# Mutations at the interface of a minibinder and a zinc ribbon domain-containing protein

The starting design was a three-helix minibinder of 67 residues, modelled against a zinc ribbon domain-containing protein from Erysipelotrichaceae.

Starting design: SSRERYLRRIVRALLRIGKYLEKNGTKRSREAILDLMIRVFKLVRDPKMRAALMRSMARLRRKIAAQ

Target sequence: MNEYQEALDNLKEPTDAWSSAQLQMAENFEEPIVYKHQEDIDTLQELVDKSKPKRIEIWNGQYSCPNCKKLFFPITSIGFPKKFCDDCGQALDWSDDDMEPDDVDEQSAKDSVRELEVLIKDAINYGHSDIYLEVESAKRILYFIKKNIGEE

Computed backbone of the complex, before any changes:
């Protein structure tokens, strides 16, 4: 049984830990009320907080958890970005506003095809032969895409 | 690294082309950009770039399947 379910089950028990006078004093002085199952409530609150994705932090070129600050390797053994911090369980948000394009019109798509053609051709000149070899074999695909955008 | 910066430019171009073709492409053109994204995905190590490519590829696959 997971810790979250156990905490929730404990909160289902009736509680009469606080008298009416104690509740009235807490309200009058704006002091926090401590419930019978406060440890279980705190556990559930922590789980809810961690379930909300937080943006990954970058410190000196390395990725760190936005909650516990621990540096970590960001990819699972099968090559996907991790959804949760391995140490504290914080949900991770890998979104990047600079990577997600807005609406793209035809001219912007054409410009991107031209930029891509240049990048593929020049990869060897910048010392990226693996990029050149992998993508150069796909130049027919890129030419087809180019023809599909705005040439017809 | 200089390699990752170079790949970032390639990925940005692919994502823009993919966004346009999601809306305006044919089945064949969507399959074409998907193939190119898969090829580049093999080379990319940065988790933000991989996540962006994965999201774009998933959207393209759904569009292709609906045709």
């Amino acid at each position: 049984m997971n810790e979250y379910q156990e905490a929730l089950d404990n909160l289902k028990e009736p509680t009469d830990a606080w008298s009416s006078a104690q509740l009235q004093m807490a309200e009058n002085f704006e002091e926090p009320i401590v419930y019978k199952h406060q440890e279980d409530i705190d556990t559930l609150q922590e789980l809810v907080d961690k379930s909300k994705p937080k943006r990954i932090e970058i410190w000196n070129g390395q990725y760190s958890c936005p909650n516990c600050k621990k540096l970590f390797f960001p990819i699972t053994s099968i090559g996907f970005p991790k959804k949760f911090c391995d140490d504290c369980g914080q949900a991770l948000d890998w979104s990047d506003d600079d990577m997600e394009p807005d609406d793209v019109d035809e001219q912007s798509a054409k410009d991107s095809v031209r930029e891509l053609e240049v990048l593929i051709k020049d990869a060897i000149n910048y010392g990226h032969s693996d990029i050149y070899l992998e993508v150069e074999s796909a130049k027919r695909i890129l030419y087809f895409i180019k023809k599909n955008i705005g040439e017809e | 690294s200089s390699r990752e910066r170079y790949l970032r430019r390639i990925v940005r171009a692919l994502l823009r082309i993919g966004k346009y073709l999601e809306k305006n492409g044919t089945k064949r053109s969507r399959e074409a950009i998907l193939d190119l994204m898969i090829r580049v995905f093999k080379l990319v190590r940065d988790p933000k770039m991989r996540a962006a490519l994965m999201r774009s590829m998933a959207r393209l696959r759904r569009k292709i399947a609906a045709q």

All structures and binding outcomes described here were predicted by computer, and none was measured.

Binder helix 1 lay along the target's acidic stretch around M99 and P101 and the helix bearing L116 and L119. Near its two ends, binder Y6 met target A123 and Y126, and binder Y20 met target V104 and I149. Helix 2 followed the target surface from I131 to N148, while helix 3 reached target P81, W94 and E100. Each variant was made from, and compared with, the best design so far, called the template.

## Helix 1 and helix 2 around the acidic loop

V11->L + K19->T + Y20->R, all in helix 1, was predicted to bind far more weakly. Binder position 11 lost target M99, and position 19 lost target P101 and V104. The binder adopted a different pose, in which R20 hydrogen-bonded to target H37, away from the site the tyrosine had filled. Loss of the ring was a plausible cause, although the mutations were not separated.

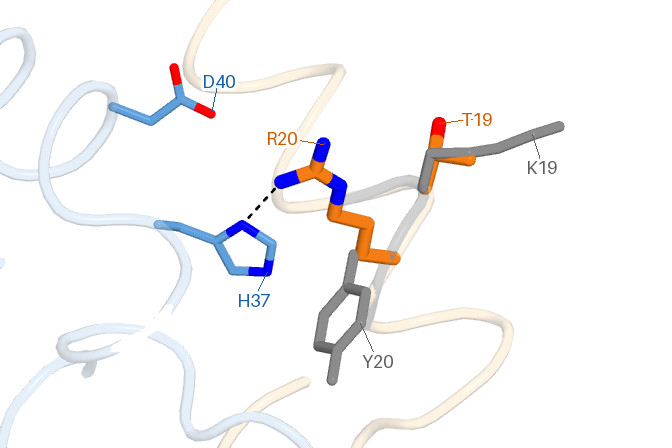
Y20->R and K19->T near target H37 and D40, with the old binder laid onto the new pose; old side chains are gray, new ones orange and target residues blue. In every panel, a dashed line is a polar contact in that particular model; some don't hold up in repeat predictions, and the text doesn't count them.

R3->Y + K19->M + A32->F left predicted binding about the same, and the template was retained. In helix 1, Y3 replaced the salt bridge to target D130 with a hydrogen bond, and M19 rested on target P101 and V104 as lysine had. In helix 2, F32 additionally reached target I141. Losses elsewhere, including the salt bridge from binder R9 to target E115, may have offset any gain.

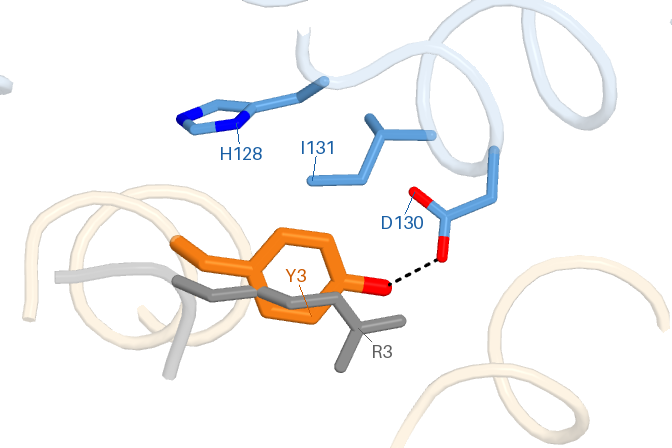
R3->Y beside target H128, D130 and I131, with the old binder superposed on the new pose.

For L15->M + K23->Y + R28->W, predicted binding was far weaker. In the template, L15 of helix 1 had touched target M99 and P101, binder K23 had paired with target D103, and R28 of helix 2 had leaned on target F144. The variant could not be placed reliably, so its contacts offered no explanation.

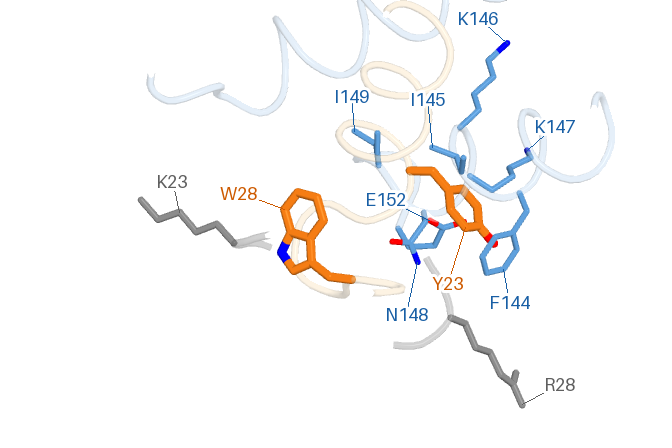
R28->W and K23->Y laid onto the earlier pose, near target F144, I145, N148 and I149.

Y20->F + R39->Y + K48->M, one mutation in each helix, was computed to be roughly neutral and was not kept. Binder F20 preserved the tyrosine's contacts with target V104, D105, E106, A109 and I149, suggesting that the hydroxyl was dispensable. Binder Y39 hydrogen-bonded to the backbone of target Y132 in place of S137, and binder M48 stayed against target W94 and D96 while adding target I56 and Y63.

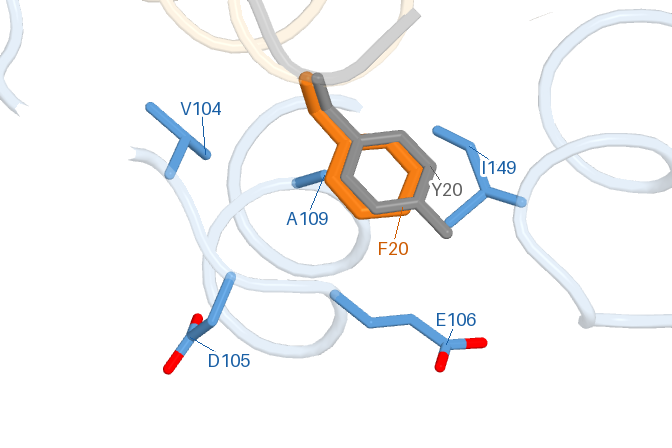
Y20->F among target V104, D105, E106, A109 and I149.

K19->R alone made no appreciable difference to predicted binding, leaving the starting design as the template. The arginine kept target V104 but lost P101, and binder K23 lost its salt bridge to target D103. Neither lost contact appeared essential.

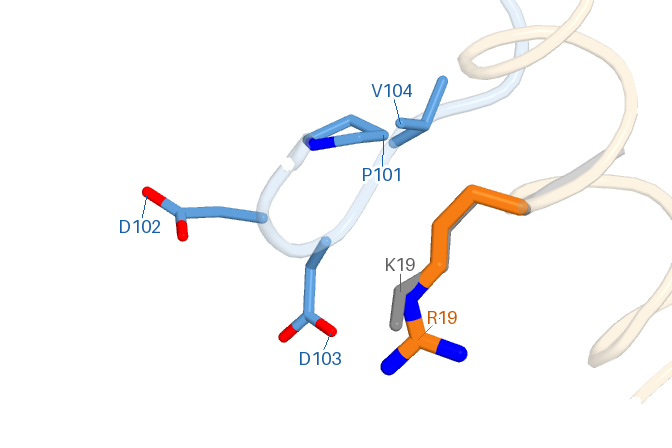
K19->R beside target P101, D102, D103 and V104.

L14->M + L15->N + V40->W was predicted to bind more tightly and became the template. In helix 2, V40 had made no steady target contact, whereas the larger tryptophan reached target I131 and E134. In helix 1, N15 exchanged leucine's nonpolar contacts for a hydrogen bond to the backbone of target M99, and M14 only grazed target L116, against which leucine had packed. Surface buried by the indole and an amide suited to exposed backbone could both have helped, but neither was tested alone.

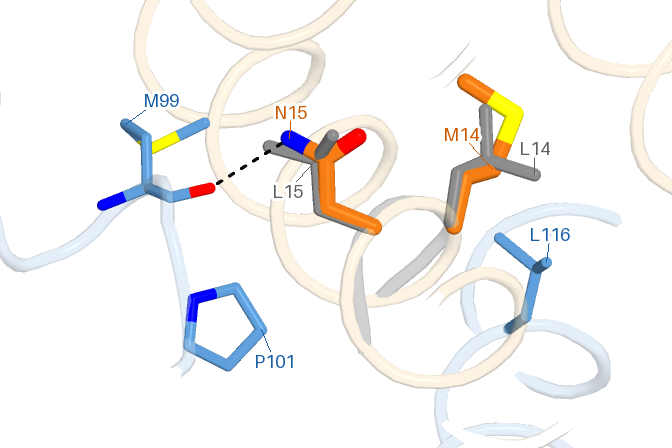
L15->N and L14->M with target M99, P101 and L116.

## The nonpolar face of helix 1 and its surroundings

The predicted effect of Y6->F + I10->D + L21->M was strongly negative, and no dependable pose emerged. Binder Y6 had donated a hydrogen bond to the backbone of target L119, which phenylalanine could not do, and binder L21 had touched target I149. Binder I10 had lain against target L116 and L119. Burying a charged aspartate between those leucines would probably be costly, though its share of the loss was unknown.

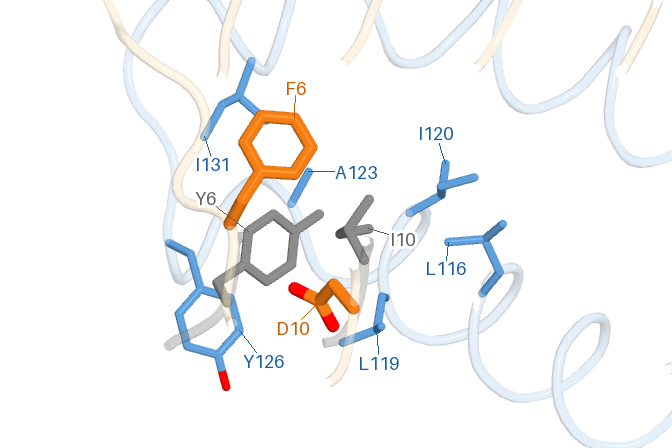
Y6->F and I10->D laid onto the earlier pose, facing target L116, L119, A123 and Y126.

A13->S + N15->W + Y20->A was computed to be highly unfavorable, with the binder's position left uncertain. Serine added polarity where alanine had faced target L116, tryptophan replaced the amide that bonded to target M99, and alanine removed the ring that had spanned target V104, A109 and I149. Any of these could have unsettled helix 1.

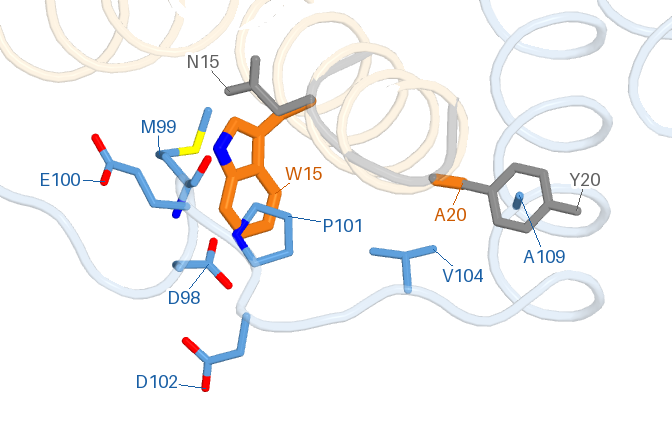
Y20->A and N15->W laid onto the earlier pose, near target M99, P101, V104 and A109.

With the single mutation L21->W, predicted binding was far weaker. The tryptophan, near the end of helix 1, contacted target I145 as well as I149, but the pose shifted. Toward the other end of the helix, binder R3, Y6 and R9 lost contacts with target H128, Y126 and E115, respectively. The bulky ring apparently gained local contact at the expense of the fit of the whole helix.

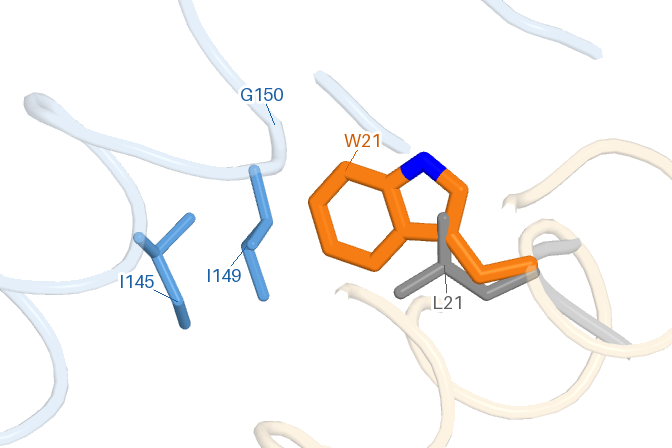
L21->W beside target I145, I149 and G150, with the old binder laid onto the new pose.

Y6->A + W40->V + D46->S was predicted to bind more weakly. Binder A6 merely brushed target H128, giving up the tyrosine's hydrogen bond and its packing with target L119, A123, Y126 and I131. Valine at binder position 40 no longer reached target I131 or E134, and S46, in the loop before helix 3, lost the hydrogen bond to target Y63. The result was consistent with a role for both aromatic side chains, without distinguishing them.

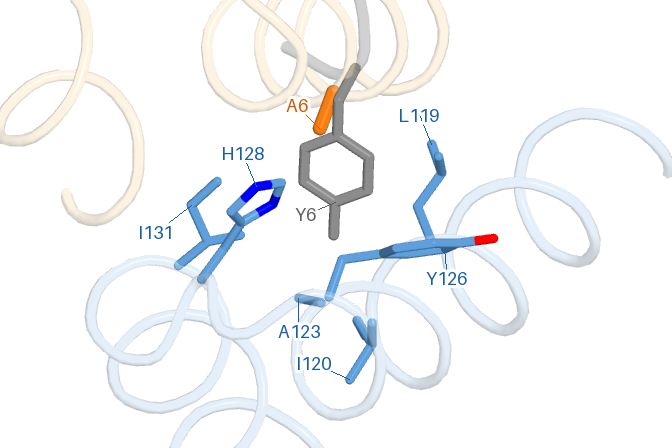
Y6->A with target L119, A123, Y126, H128 and I131.

On this template, K19->R had an essentially neutral predicted effect and was not retained. Arginine kept lysine's contacts with target P101 and V104 and added hydrogen bonds to the backbone of target P101 and D102, while binder R16 lost P101. Such bonds on an exposed loop compete with water, which may explain the lack of benefit.

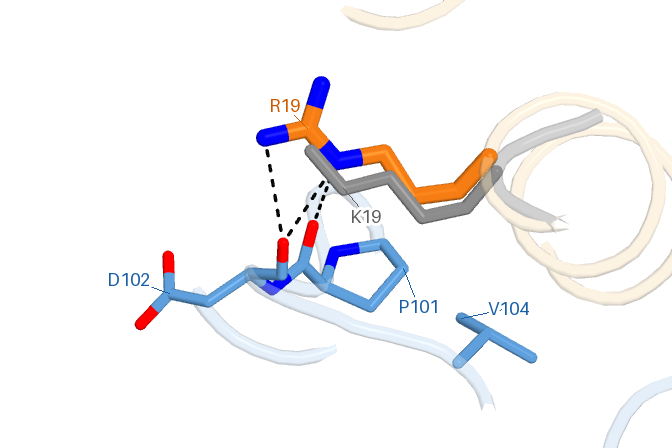
K19->R next to target P101, D102 and V104.

## Helix 3 and the charged contacts

A51->R, in helix 3, was computed to be favorable and was carried forward in the template. Alanine had made only glancing contact with target P81 and W94, and arginine had no steady target partner at all. Binder P47 also lost its contacts with target Y63, P74 and W94. The contacts did not explain the gain; longer-range attraction to the acidic target was one possibility.

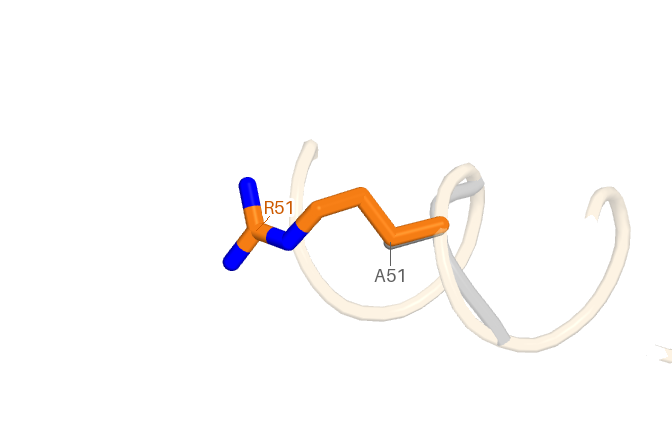
A51->R with the old binder laid onto the new pose and no target residue close enough to be drawn.

Predicted binding became far weaker with R9->E + N15->D + R39->N, and the complex could not be modelled with confidence. Binder R9 and R39 had formed salt bridges with target E115 and E134, and binder N15 had bonded to the backbone of target M99. Removing both arginines and adding carboxylates probably set up repulsion from this acidic surface.

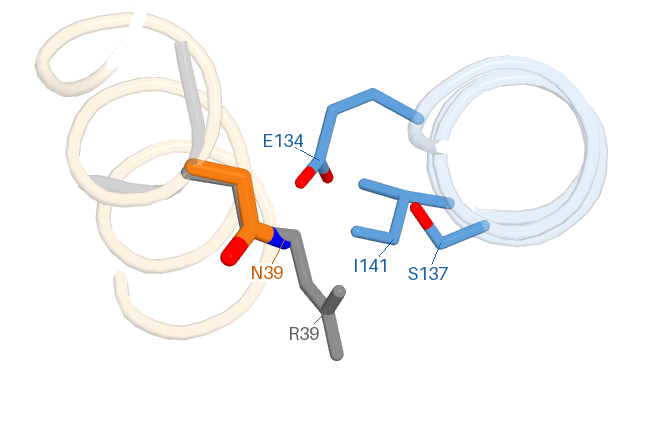
R39->N laid onto the earlier pose, near target E134, S137 and I141.

## Along the length of helix 1

Y20->E alone had a large negative predicted effect. The tyrosine's contacts with target V104, D105, E106, A109 and I149 disappeared, and the binder took a different pose, with E20 hydrogen-bonded to target Q22 and H37. This variant isolated the importance of position 20. Glutamate presumably suited neither the nonpolar side chains of the original site nor its acidic rim.

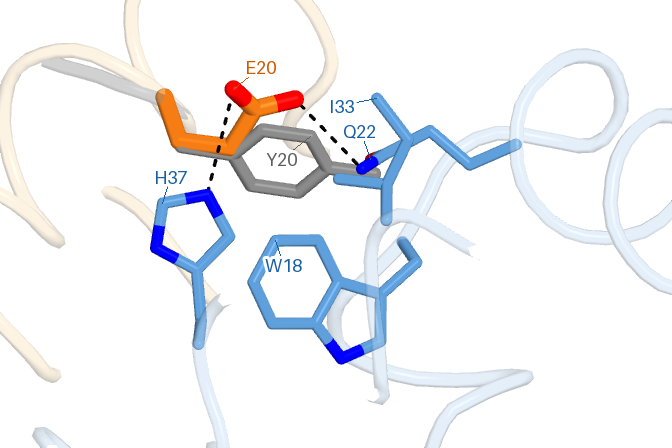
Y20->E near target W18, Q22, I33 and H37, with the old binder superposed on the new pose.

K19->R, now alongside binder R51, again left predicted binding about where it was, and lysine stayed in the template. Both side chains lay against target P101, D102 and V104. Arginine added hydrogen bonds to the backbone of target P101 and D102, once more to no evident advantage.

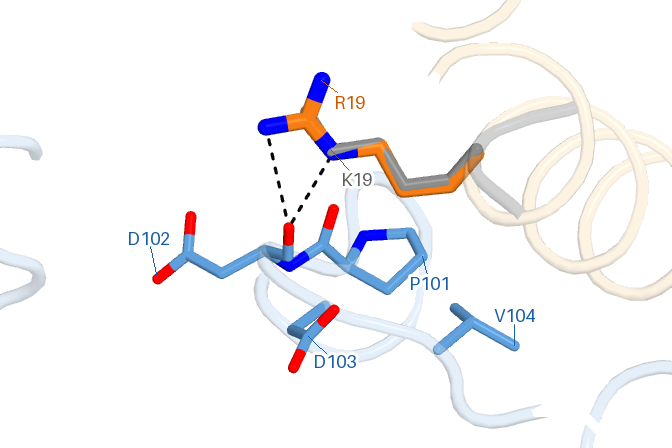
K19->R against the target loop from P101 to V104.

Y6->F + R8->Y + L21->H was predicted to bind more weakly. The pose shifted, although the mutated positions kept their neighbors: binder F6 still met target L119, A123, Y126 and I131, binder Y8 met target M99, and binder H21 skimmed target I145 and I149. The hydrogen bond to the backbone of target L119 was lost with the tyrosine hydroxyl. That bond may have helped position the helix, but effects of the other mutations could not be excluded.

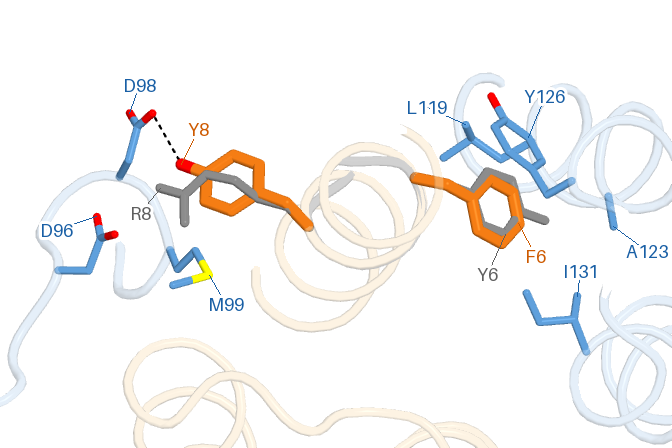
Y6->F and R8->Y near target M99, L119, A123 and Y126, with the old binder laid onto the new pose.

R12->K was computed to be about neutral and was not adopted. Arginine, midway along helix 1, had touched target D98 and formed a salt bridge with target E115, whereas lysine lay against target M99. Keeping the positive charge may have mattered more than the particular pairing.

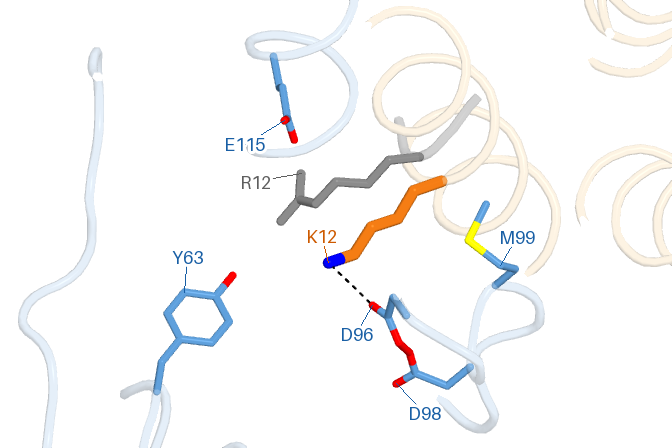
R12->K with target D96, D98, M99 and E115.

## The whole interface

The best design carried L14->M + L15->N + V40->W + A51->R. It was predicted to bind more tightly than the starting design, and its interface was modelled with confidence.

Final design: SSRERYLRRIVRAMNRIGKYLEKNGTKRSREAILDLMIRWFKLVRDPKMRRALMRSMARLRRKIAAQ

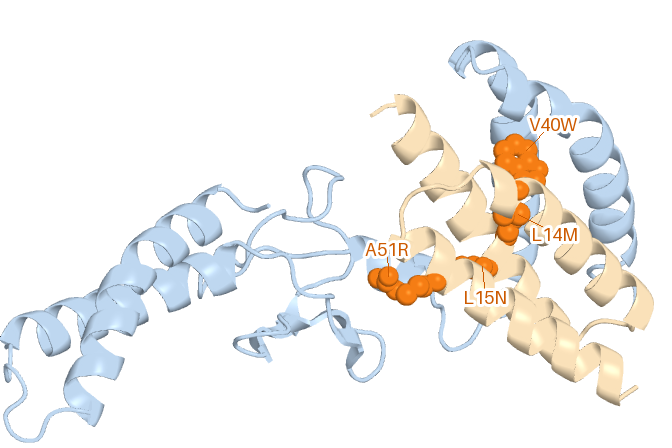
The final complex, with the target pale blue, the binder pale orange and side chains that differ from the start shown as orange spheres.

The predictions favored a helix 1 anchored by an aromatic residue near each end. Evidence was strongest at binder position 20, where tyrosine or phenylalanine fitted against target V104, A109 and I149, and every variant lacking the ring fared far worse. At binder position 6, tyrosine offered both packing and a backbone hydrogen bond, although it was only ever replaced in combination. Between these anchors, nonpolar binder I10, A13 and I17 covered the target helix from S112 to L119.

On helix 2, the favored design placed nonpolar A32, I33 and L36 against the target surface from A138 to I145. Binder W40, beside target I131 and E134, and binder N15, at the backbone of target M99, were favored as a set with M14. Positive charge also appeared to suit the target: binder R3, R9, R12, R39, K42, K48 and R55 all formed salt bridges, and R51 improved predicted binding without a steady contact. Exchanging lysine and arginine at binder positions 12 and 19 changed little.

The predictions argued against glutamate at binder position 20 and tryptophan at position 21. Less directly, because these mutations came in combinations, they also disfavored acidic side chains at binder positions 9, 10 and 15, which faced the target's leucines and acidic surface.